# Fitting a nanobody to a tRNA-binding domain

This site posed a problem of mixed chemistry. On the tRNA-binding domain of the Thermotoga maritima phenylalanine--tRNA ligase beta subunit, acidic and basic side chains lay among nonpolar ones. A binder had to cover the greasy surface without leaving the neighbouring charges cut off from both water and a partner.

Target sequence: FNVSGEIITARVIERFDHPASEKLIVCKVDTGKRIYTVITADKTVNEGDYVILALEGATLNNGLKIEPREFKGVISEGMLCSLEELGLEEKSDRVYRFPDPVELGVNVV

Starting nanobody (VHH) sequence: DVQLVESGGGLVQAGGSLRLSCAASGFTFSETETYWGRQAPGKGREWVSGITASGSKTYYASSVKGRFTISRDNAKNTLYLQMNNLKPEDTALYYCATDDDGVWSPNGYSEYWGQGTQVTVSS

Here is the predicted structure of the unmutated complex.
């Protein structure tokens, strides 16, 4: 279990198609204290979803270290996690969504 | 294995032109978005231009719009960048890349890059 850093609950408050990709979306993600711009390839993510956001400095189960990263001209400030990245499943095909509303900004690790 | 091999770089005077090529293999090129990026000495990577799998849409960074033209030939598995009216600030290592190699993950964003081809624009 090699997950560490700021990995917190958040809510998707806006969702837009990426201006330079047919496969990416741009999300505005609210942690209760700050809104982040986050890019994902999971087009099933929608406004109102409660998600797990990994922020700069977090290390995920596969050893991936989160840092701001440009995707085709747009900076992504974090990553929306699946259960695979958190080490809770061997394979996940979707960003994890809480079934019910949760308090924002709560560290999940 | 995904392979991207760039060519066509060189030394050119300001105002000149170059055409870069990227030979792709190891994935279904015709179904994959591709793009050009560049890295100037001592700078981070900069996205330059992208193109949809079919070639129906093209995208450009503001710094190159109107001067660079991206295109692709899906029958030849080749991506192109026509660079006109080159400026000294275009000096960089140019690489082609793909972020959709047929191995898709909802949060796993796989990027593959070529080794790059050097473009040097003298004043």
């Amino acid at each position: 279990f090699n997950v560490s850093g700021e990995i917190i609950t958040a809510r998707v408050i806006e969702r837009f198609d990426h201006p330079a990709s047919e496969k990416l979306i741009v999300c505005k993600v609210d942690t209760g204290k700050r809104i982040y711009t986050v890019i994902t390839a999971d087009k099933t993510v929608n406004e109102g979803d409660y998600v797990i956001l990994a922020l700069e400095g977090a290390t995920l189960n596969n050893g991936l270290k989160i840092e701001p990263r440009e995707f085709k001209g747009v900076i992504s400030e974090g990553m929306l996690c699946s259960l695979e990245e958190l080490g809770l499943e061997e394979k996940s095909d979707r960003v994890y969504r809480f079934p019910d509303p949760v308090e924002l900004g709560v560290n999940v690790v | 294995d995904v392979q991207l091999v760039e060519s066509g770089g060189g030394l050119v005077q300001a105002g000149g032109s170059l055409r870069l090529s990227c030979a792709a293999s190891g994935f279904t090129f015709s179904e994959t978005e591709t793009y050009w990026g560049r890295q100037a000495p001592g700078k981070g990577r900069e996205w330059v231009s992208g193109i949809t799998a079919s070639g129906s849409k093209t995208y450009y960074a503001s710094s190159v719009k109107g001067r660079f033209t991206i295109s692709r030939d899906n029958a030849k598995n080749t991506l192109y960048l026509q660079m006109n009216n080159l400026k000294p600030e275009d000096t960089a290592l140019y690489y082609c890349a793909t972020d959709d190699d047929g191995v898709w993950s909802p949060n796993g964003y796989s990027e593959y890059w070529g080794q790059g081809t050097q473009v040097t624009v003298s004043s």

All structures and outcomes here were computed, not measured, with each design judged at its predicted interface. Numbering runs sequentially along each chain and follows no antibody scheme. Every substitution was made in the binder, and each variant was built on the current lead, initially the starting nanobody.

## 1. G108R

G108, in CDR3, had no steady contact with the target. Replacing it with arginine left the prediction essentially unchanged, and the substitution was not kept. R108 lay near the like charge of target K91 and found no acidic partner in this pose.

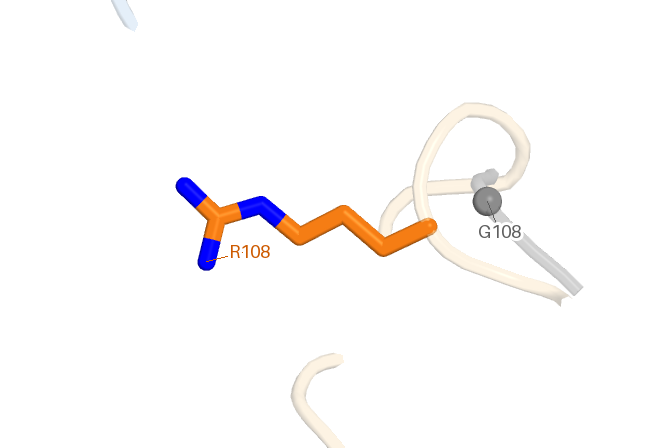
G108R with the old binder laid onto the new pose, the old side chain gray and the new one orange; target residues, blue in close-ups, are too distant to appear here. Each close-up shows one of several predicted models, with close polar atoms joined by dashes; the text goes by what most predictions agree on, which may be fewer bonds.

## 2. E33D + D100E + P106G + N107M

In CDR1, E33 formed a salt bridge with target K72 and hydrogen bonds to S21 and the E22 backbone. In CDR3, P106 rested against target D93 and R94, while D100 grazed target K23 and N107 grazed M79 and E85.

The variant gave a large predicted loss and could not be placed reliably on the target. A shorter acid at 33 may have fallen short of its partners, and glycine may have loosened the loop, but neither was tested alone.

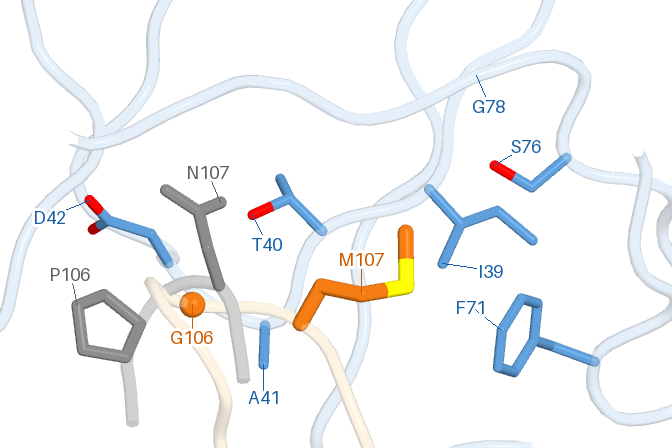
P106G and N107M, with target residues including I39, T40, A41 and F71.

## 3. E33Q + Y59E + N107Q + E111W

E33 and E111 had salt bridges to target K72 and R69, respectively. Y59, in CDR2, covered target P19 and A20, and N107 lightly touched M79 and E85. A large predicted loss followed, with no dependable pose. Removing the salt bridges or putting a charge against a nonpolar patch could each have contributed.

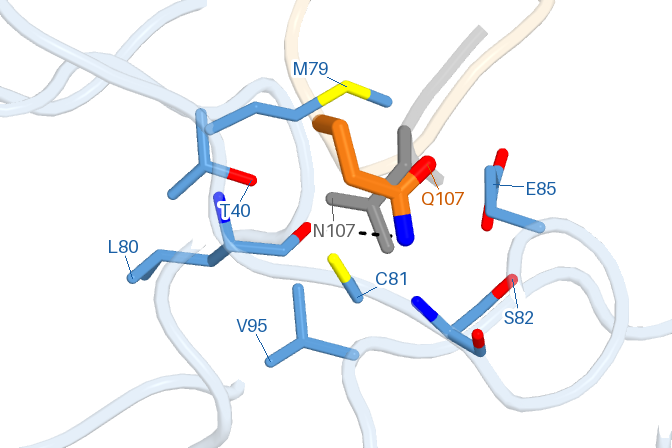
N107Q, with target residues including M79, S82 and E85.

## 4. T52H + G108Y

T52, in CDR2, lay against target E22, while G108 had no lasting partner. Introducing rings at both positions brought a predicted loss, and the current lead stood. The pose was uncertain, so contacts could not explain the result.

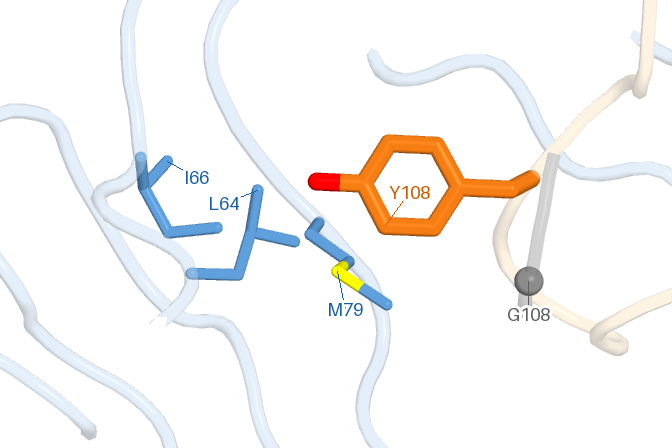
G108Y, with target L64, I66 and M79.

## 5. V103S + W104F

Within CDR3, V103 made no regular contact and W104 leaned on target A41. The pair produced neither a predicted gain nor a loss and was set aside. F104 still touched A41, met target D93 and made a backbone hydrogen bond to K91, which S103 brushed. The smaller ring apparently served about as well here.

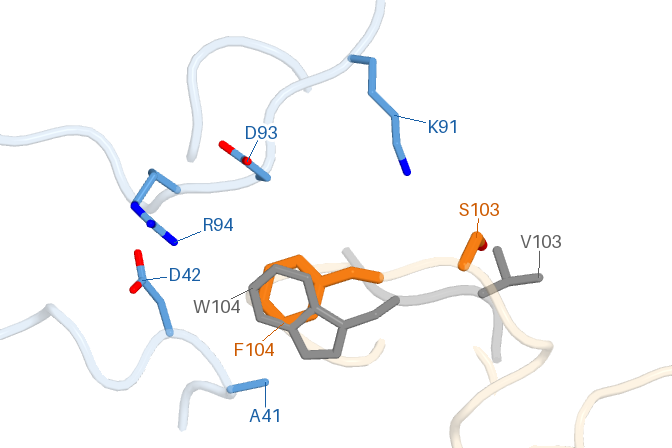
W104F and V103S, with target A41, D42, K91, D93 and R94.

## 6. T52N + S105N + Y109W + S110T

T52 touched target E22. In CDR3, S105 skimmed target A41, Y109 sat against L24 and F71, and S110 had no steady partner. The result was a predicted gain, and this variant became the current lead.

N52 hydrogen-bonded to E22, N105 reached target M79, and W109 kept L24 while its backbone bonded to target R69. T110 remained unengaged. The pose shifted, pairing binder D101 with target K23 and bringing W104 against S82, at the cost of the E111 salt bridge and a backbone hydrogen bond from framework W47 to target E70. The benefit may have come from the new seating as much as from any one side chain.

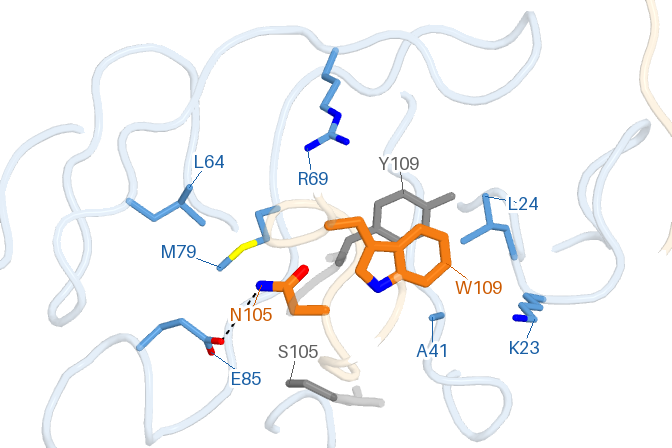
Y109W and S105N, with target residues including L24, A41, R69 and M79.

## 7. G108R

G108 still lacked a steady contact in the shifted pose. This time arginine delivered a predicted gain and was carried forward. R108 lay along target L64 and formed a salt bridge with E85, a natural fit for an aliphatic stem with a positive tip. The same substitution had been neutral near target K91 in variant 1, so its value probably depended on where the loop presented it.

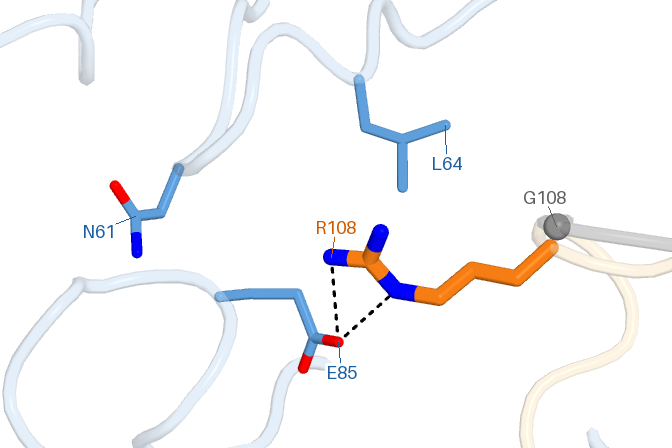
G108R, with target N61, L64 and E85.

## 8. T34M + G102R + W104F + R108Y

T34 in CDR1 and G102 in CDR3 had no stable contacts. W104 nestled among target S82, D93, R94 and V95 and hydrogen-bonded to the backbones of A41 and S92, while R108 engaged L64 and E85.

Together the substitutions caused a predicted loss. The pose moved, Y108 found no partner, F104 touched only A41, and binder P106 left target L24 and I39. Losing the arginine's salt bridge may have let the loop slip.

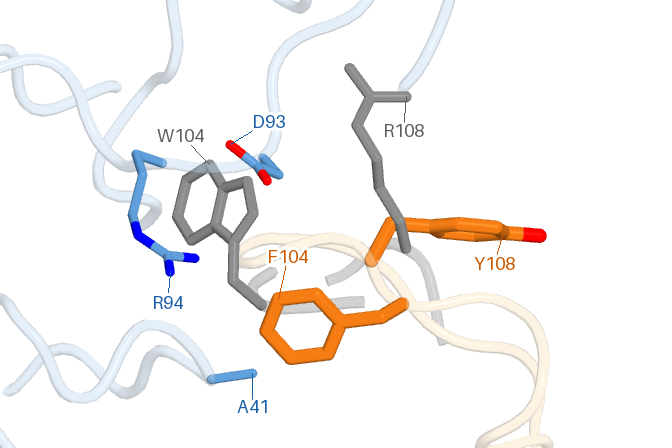
W104F and R108Y, with the old binder laid onto the new pose beside target A41, D93 and R94.

## 9. E33D + Y35K + Y59P + R108H

E33 and Y35 of CDR1 both met target K72, Y59 covered P19 and A20, and R108 paired with E85. The predicted loss was large, and no trustworthy pose emerged. Plausibly, a shortened acid and a new lysine made a poor environment for K72, although proline at 59 and the missing arginine were also suspects.

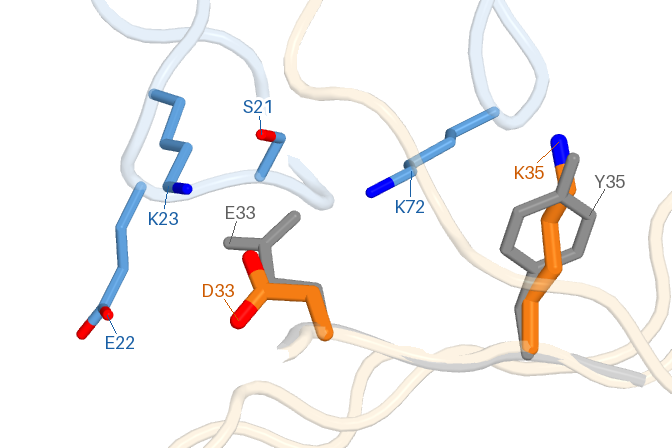
E33D and Y35K, with the variant laid onto the earlier design's pose beside target S21, E22, K23 and K72.

## 10. E33T + Y59W + D101R + R108Q

E33, D101 and R108 formed salt bridges with target K72, K23 and E85, respectively, and Y59 lay over P19 and A20. This combination also suffered a large predicted loss.

T33 and Q108 made only glancing contacts, R101 had no steady one, and binder W104 lost its hold on target S82 and V95. W59 spread over target A20, S21 and E22 and bonded to the P19 backbone, while binder D100 took over K23. These additions apparently could not make up for the poorer charge matching.

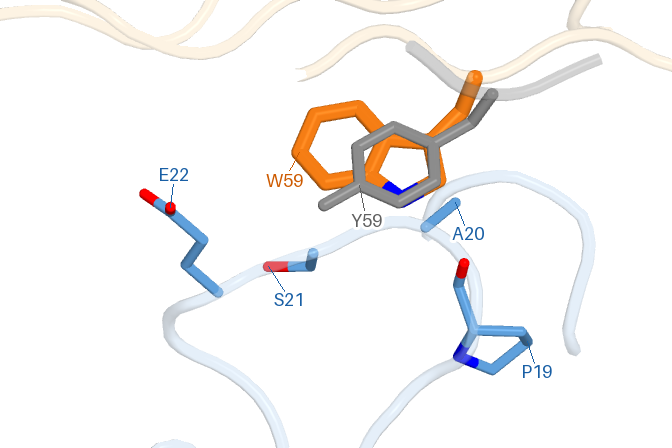
Y59W, with target P19, A20, S21 and E22.

## 11. E33K + W104H + R108N + W109Y

E33 and R108 paired with target K72 and E85, W104 occupied the patch around V95, and W109 touched L24. Changing them led to a large predicted loss and left the binding geometry unresolved. Lysine at 33 would probably have repelled K72, but its effect could not be separated from the CDR3 changes.

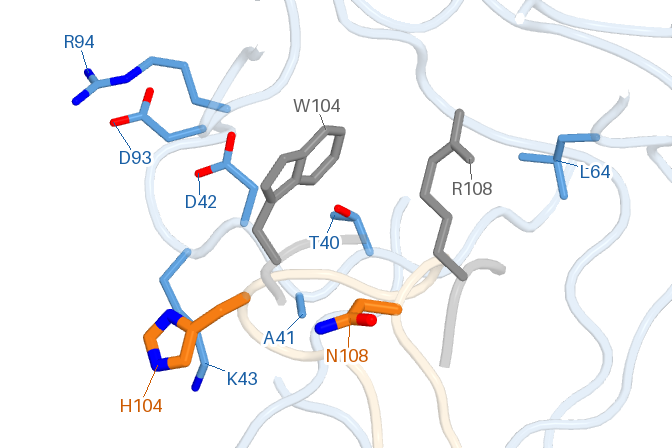
W104H and R108N, with the variant laid onto the earlier design's pose beside target residues including A41, L64, D93 and R94.

## 12. A53P

A53, in CDR2, made no consistent contact. Proline made no appreciable predicted difference and was not adopted. It only brushed target E22, suggesting that this peripheral position tolerated a more rigid backbone without profiting from it.

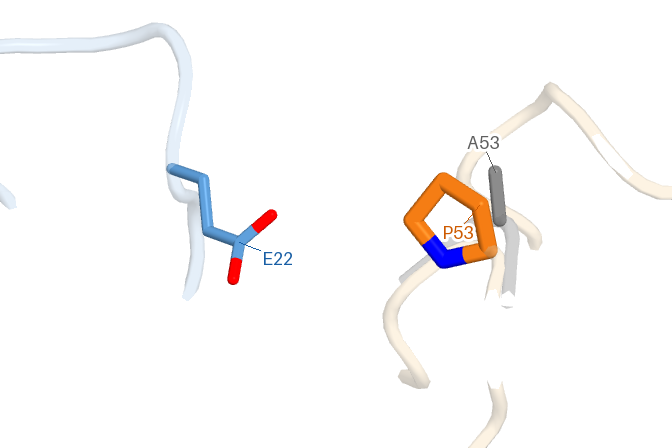
A53P, with target E22.

## 13. T34V

T34 sat between the CDR1 residues that met target K72, without a partner of its own. The prediction stayed level, and the current lead was retained. Valine, similar in shape to threonine, was equally unengaged. Extra packing elsewhere, of R108 against target E85 and W109 against A41, brought no evident benefit.

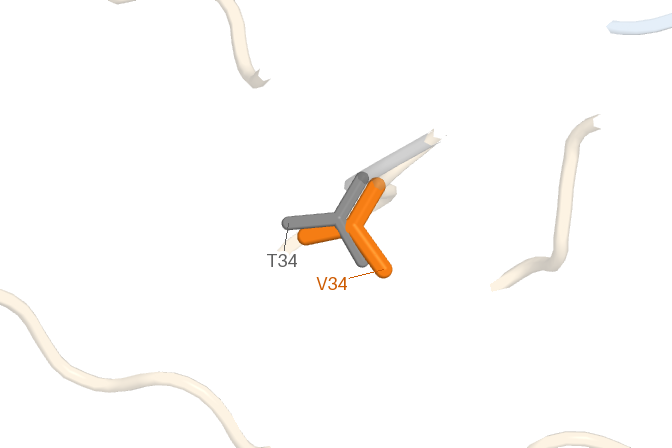
T34V, with no target residue near enough to be drawn.

## 14. R108D + W109Y

R108 spanned target L64 and E85, and W109 rested on L24. The pair registered a predicted loss. D108 now placed a negative charge near E85, and Y109 touched target F71 instead of L24. Turning attraction into repulsion was a likely cause, consistent with variant 7, though the smaller ring may have shared the blame.

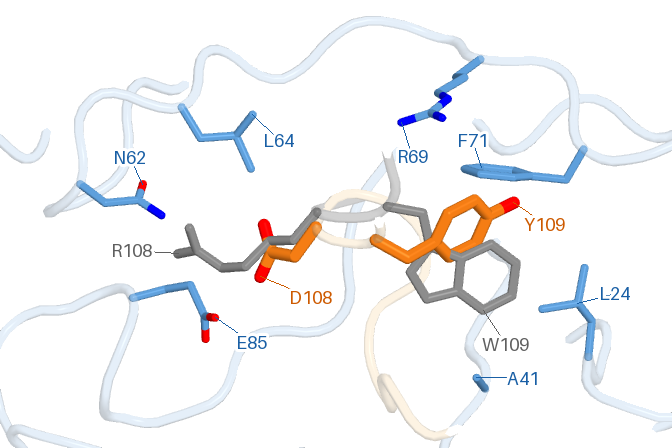
W109Y and R108D, with target residues including L24, L64, F71 and E85.

## 15. T32Y + W104F

T32, in CDR1, had no steady contact. W104 sat among target S82, D93, R94 and V95, donating a side-chain hydrogen bond to the S92 backbone. A predicted gain made this variant the current lead.

F104 gave up that bond but kept the packing and the main-chain bond to target A41, and added D42. Y32 found no partner, though neighbouring E33 settled against target S21. Phenylalanine may have fitted this loop arrangement well, but it had also appeared in neutral variant 5 and unfavorable variant 8, and an indirect effect of Y32 remained possible.

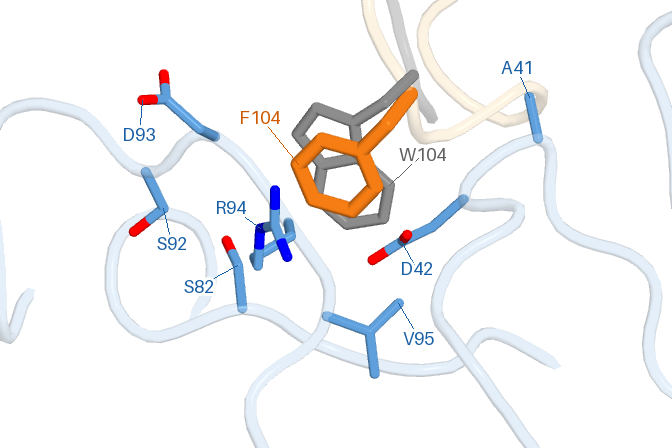
W104F, with target A41, D42, S82, S92, D93, R94 and V95.

## 16. Y35F + D99N + N107Y + E111W

Y35 lay against target K72, which also formed a salt bridge with D99 of CDR3. N107 touched target M79 and bonded through its backbone to R69, which E111 by now scarcely reached. The set earned a predicted gain and became the current lead.

Y107 lodged among target I66, R69, F71, S76, G78 and M79, with hydrogen bonds to the backbones of E67, S76 and G78. Tyrosine plausibly suited this pocket because its ring covered nonpolar surface while its hydroxyl satisfied main-chain groups. F35 stayed against K72, N99 hydrogen-bonded to it, and W111 covered both K72 and F71. E111W had also been part of the large loss in variant 3, but there it replaced an intact salt bridge and came with changes to E33 and Y59.

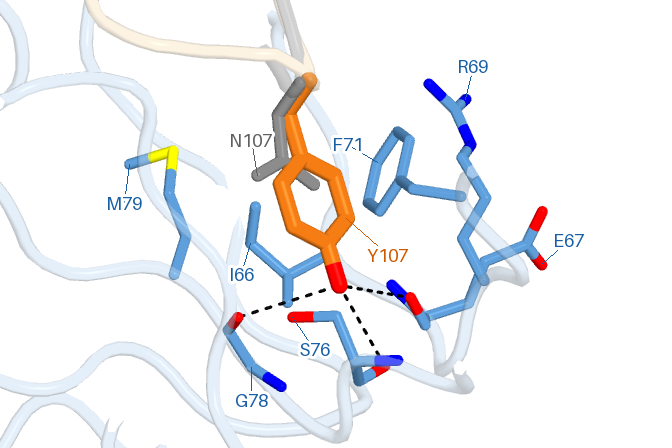
N107Y, with target I66, E67, R69, F71, S76, G78 and M79.

## 17. N99D + W111E

N99 hydrogen-bonded to target K72, and W111 lay across F71 and K72. Restoring the original acids, with F35 and Y107 still in place, resulted in a predicted loss, so neither was kept.

D99 and E111 formed salt bridges with target K72 and R69, but the tryptophan packing disappeared and binder E33 lost its own bridge to K72. The acids at 33 and 99 may have competed for that lysine in this setting, although they had shared it earlier. The reversal supported N99 and W111 as a pair without showing which mattered more.

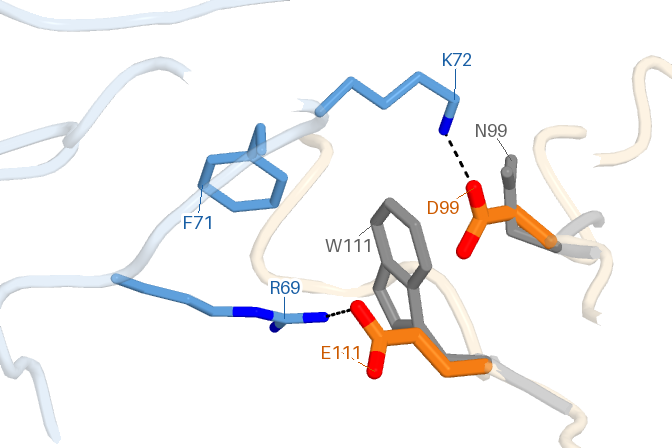
W111E and N99D, with target R69, F71 and K72.

## The resulting design and the target's preferences

Variant 16 was the best overall, a large predicted gain over the start with a confidently modelled interface. It combined the substitutions of variants 6, 7, 15 and 16: T32Y + Y35F + T52N + D99N + W104F + S105N + N107Y + G108R + Y109W + S110T + E111W.

Final sequence: DVQLVESGGGLVQAGGSLRLSCAASGFTFSEYETFWGRQAPGKGREWVSGINASGSKTYYASSVKGRFTISRDNAKNTLYLQMNNLKPEDTALYYCATNDDGVFNPYRWTWYWGQGTQVTVSS

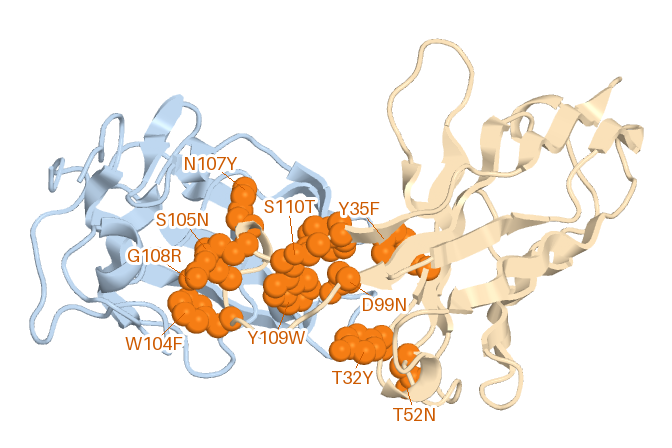
The whole final complex, with the target pale blue, the binder pale orange and side chains that differ from the start as orange spheres.

The predictions favored a CDR3 that covered the target with rings: F104 between target A41 and V95, P106 on L24 and I39, Y107 in the pocket lined by I66, F71 and M79, W109 on L24, and W111 across F71 and K72. Most arrived in groups, so their individual worth remained uncertain.

Around these, the predictions favored matched charges, with binder E33 facing target K72, D101 facing K23, K57 facing E22, and R108 facing E84 and E85. Only R108 showed a gain in isolation, and only after the pose had shifted. Neutral amides at 52, 99 and 105 supplied hydrogen bonds to target E22, K72 and E85, while the binder's aromatic F35, W47 and Y59 covered the surface at K72, A20 and P19.

The main thing to avoid was replacing E33: every large predicted loss included that change, though always alongside others. Variants that replaced Y59 or removed R108 also fared poorly, and single substitutions at 34 and 53 offered nothing. Nor was every available salt bridge worth having. Around target K72, the predictions favored one glutamate supported by an amide and aromatic rings over a cluster of acids.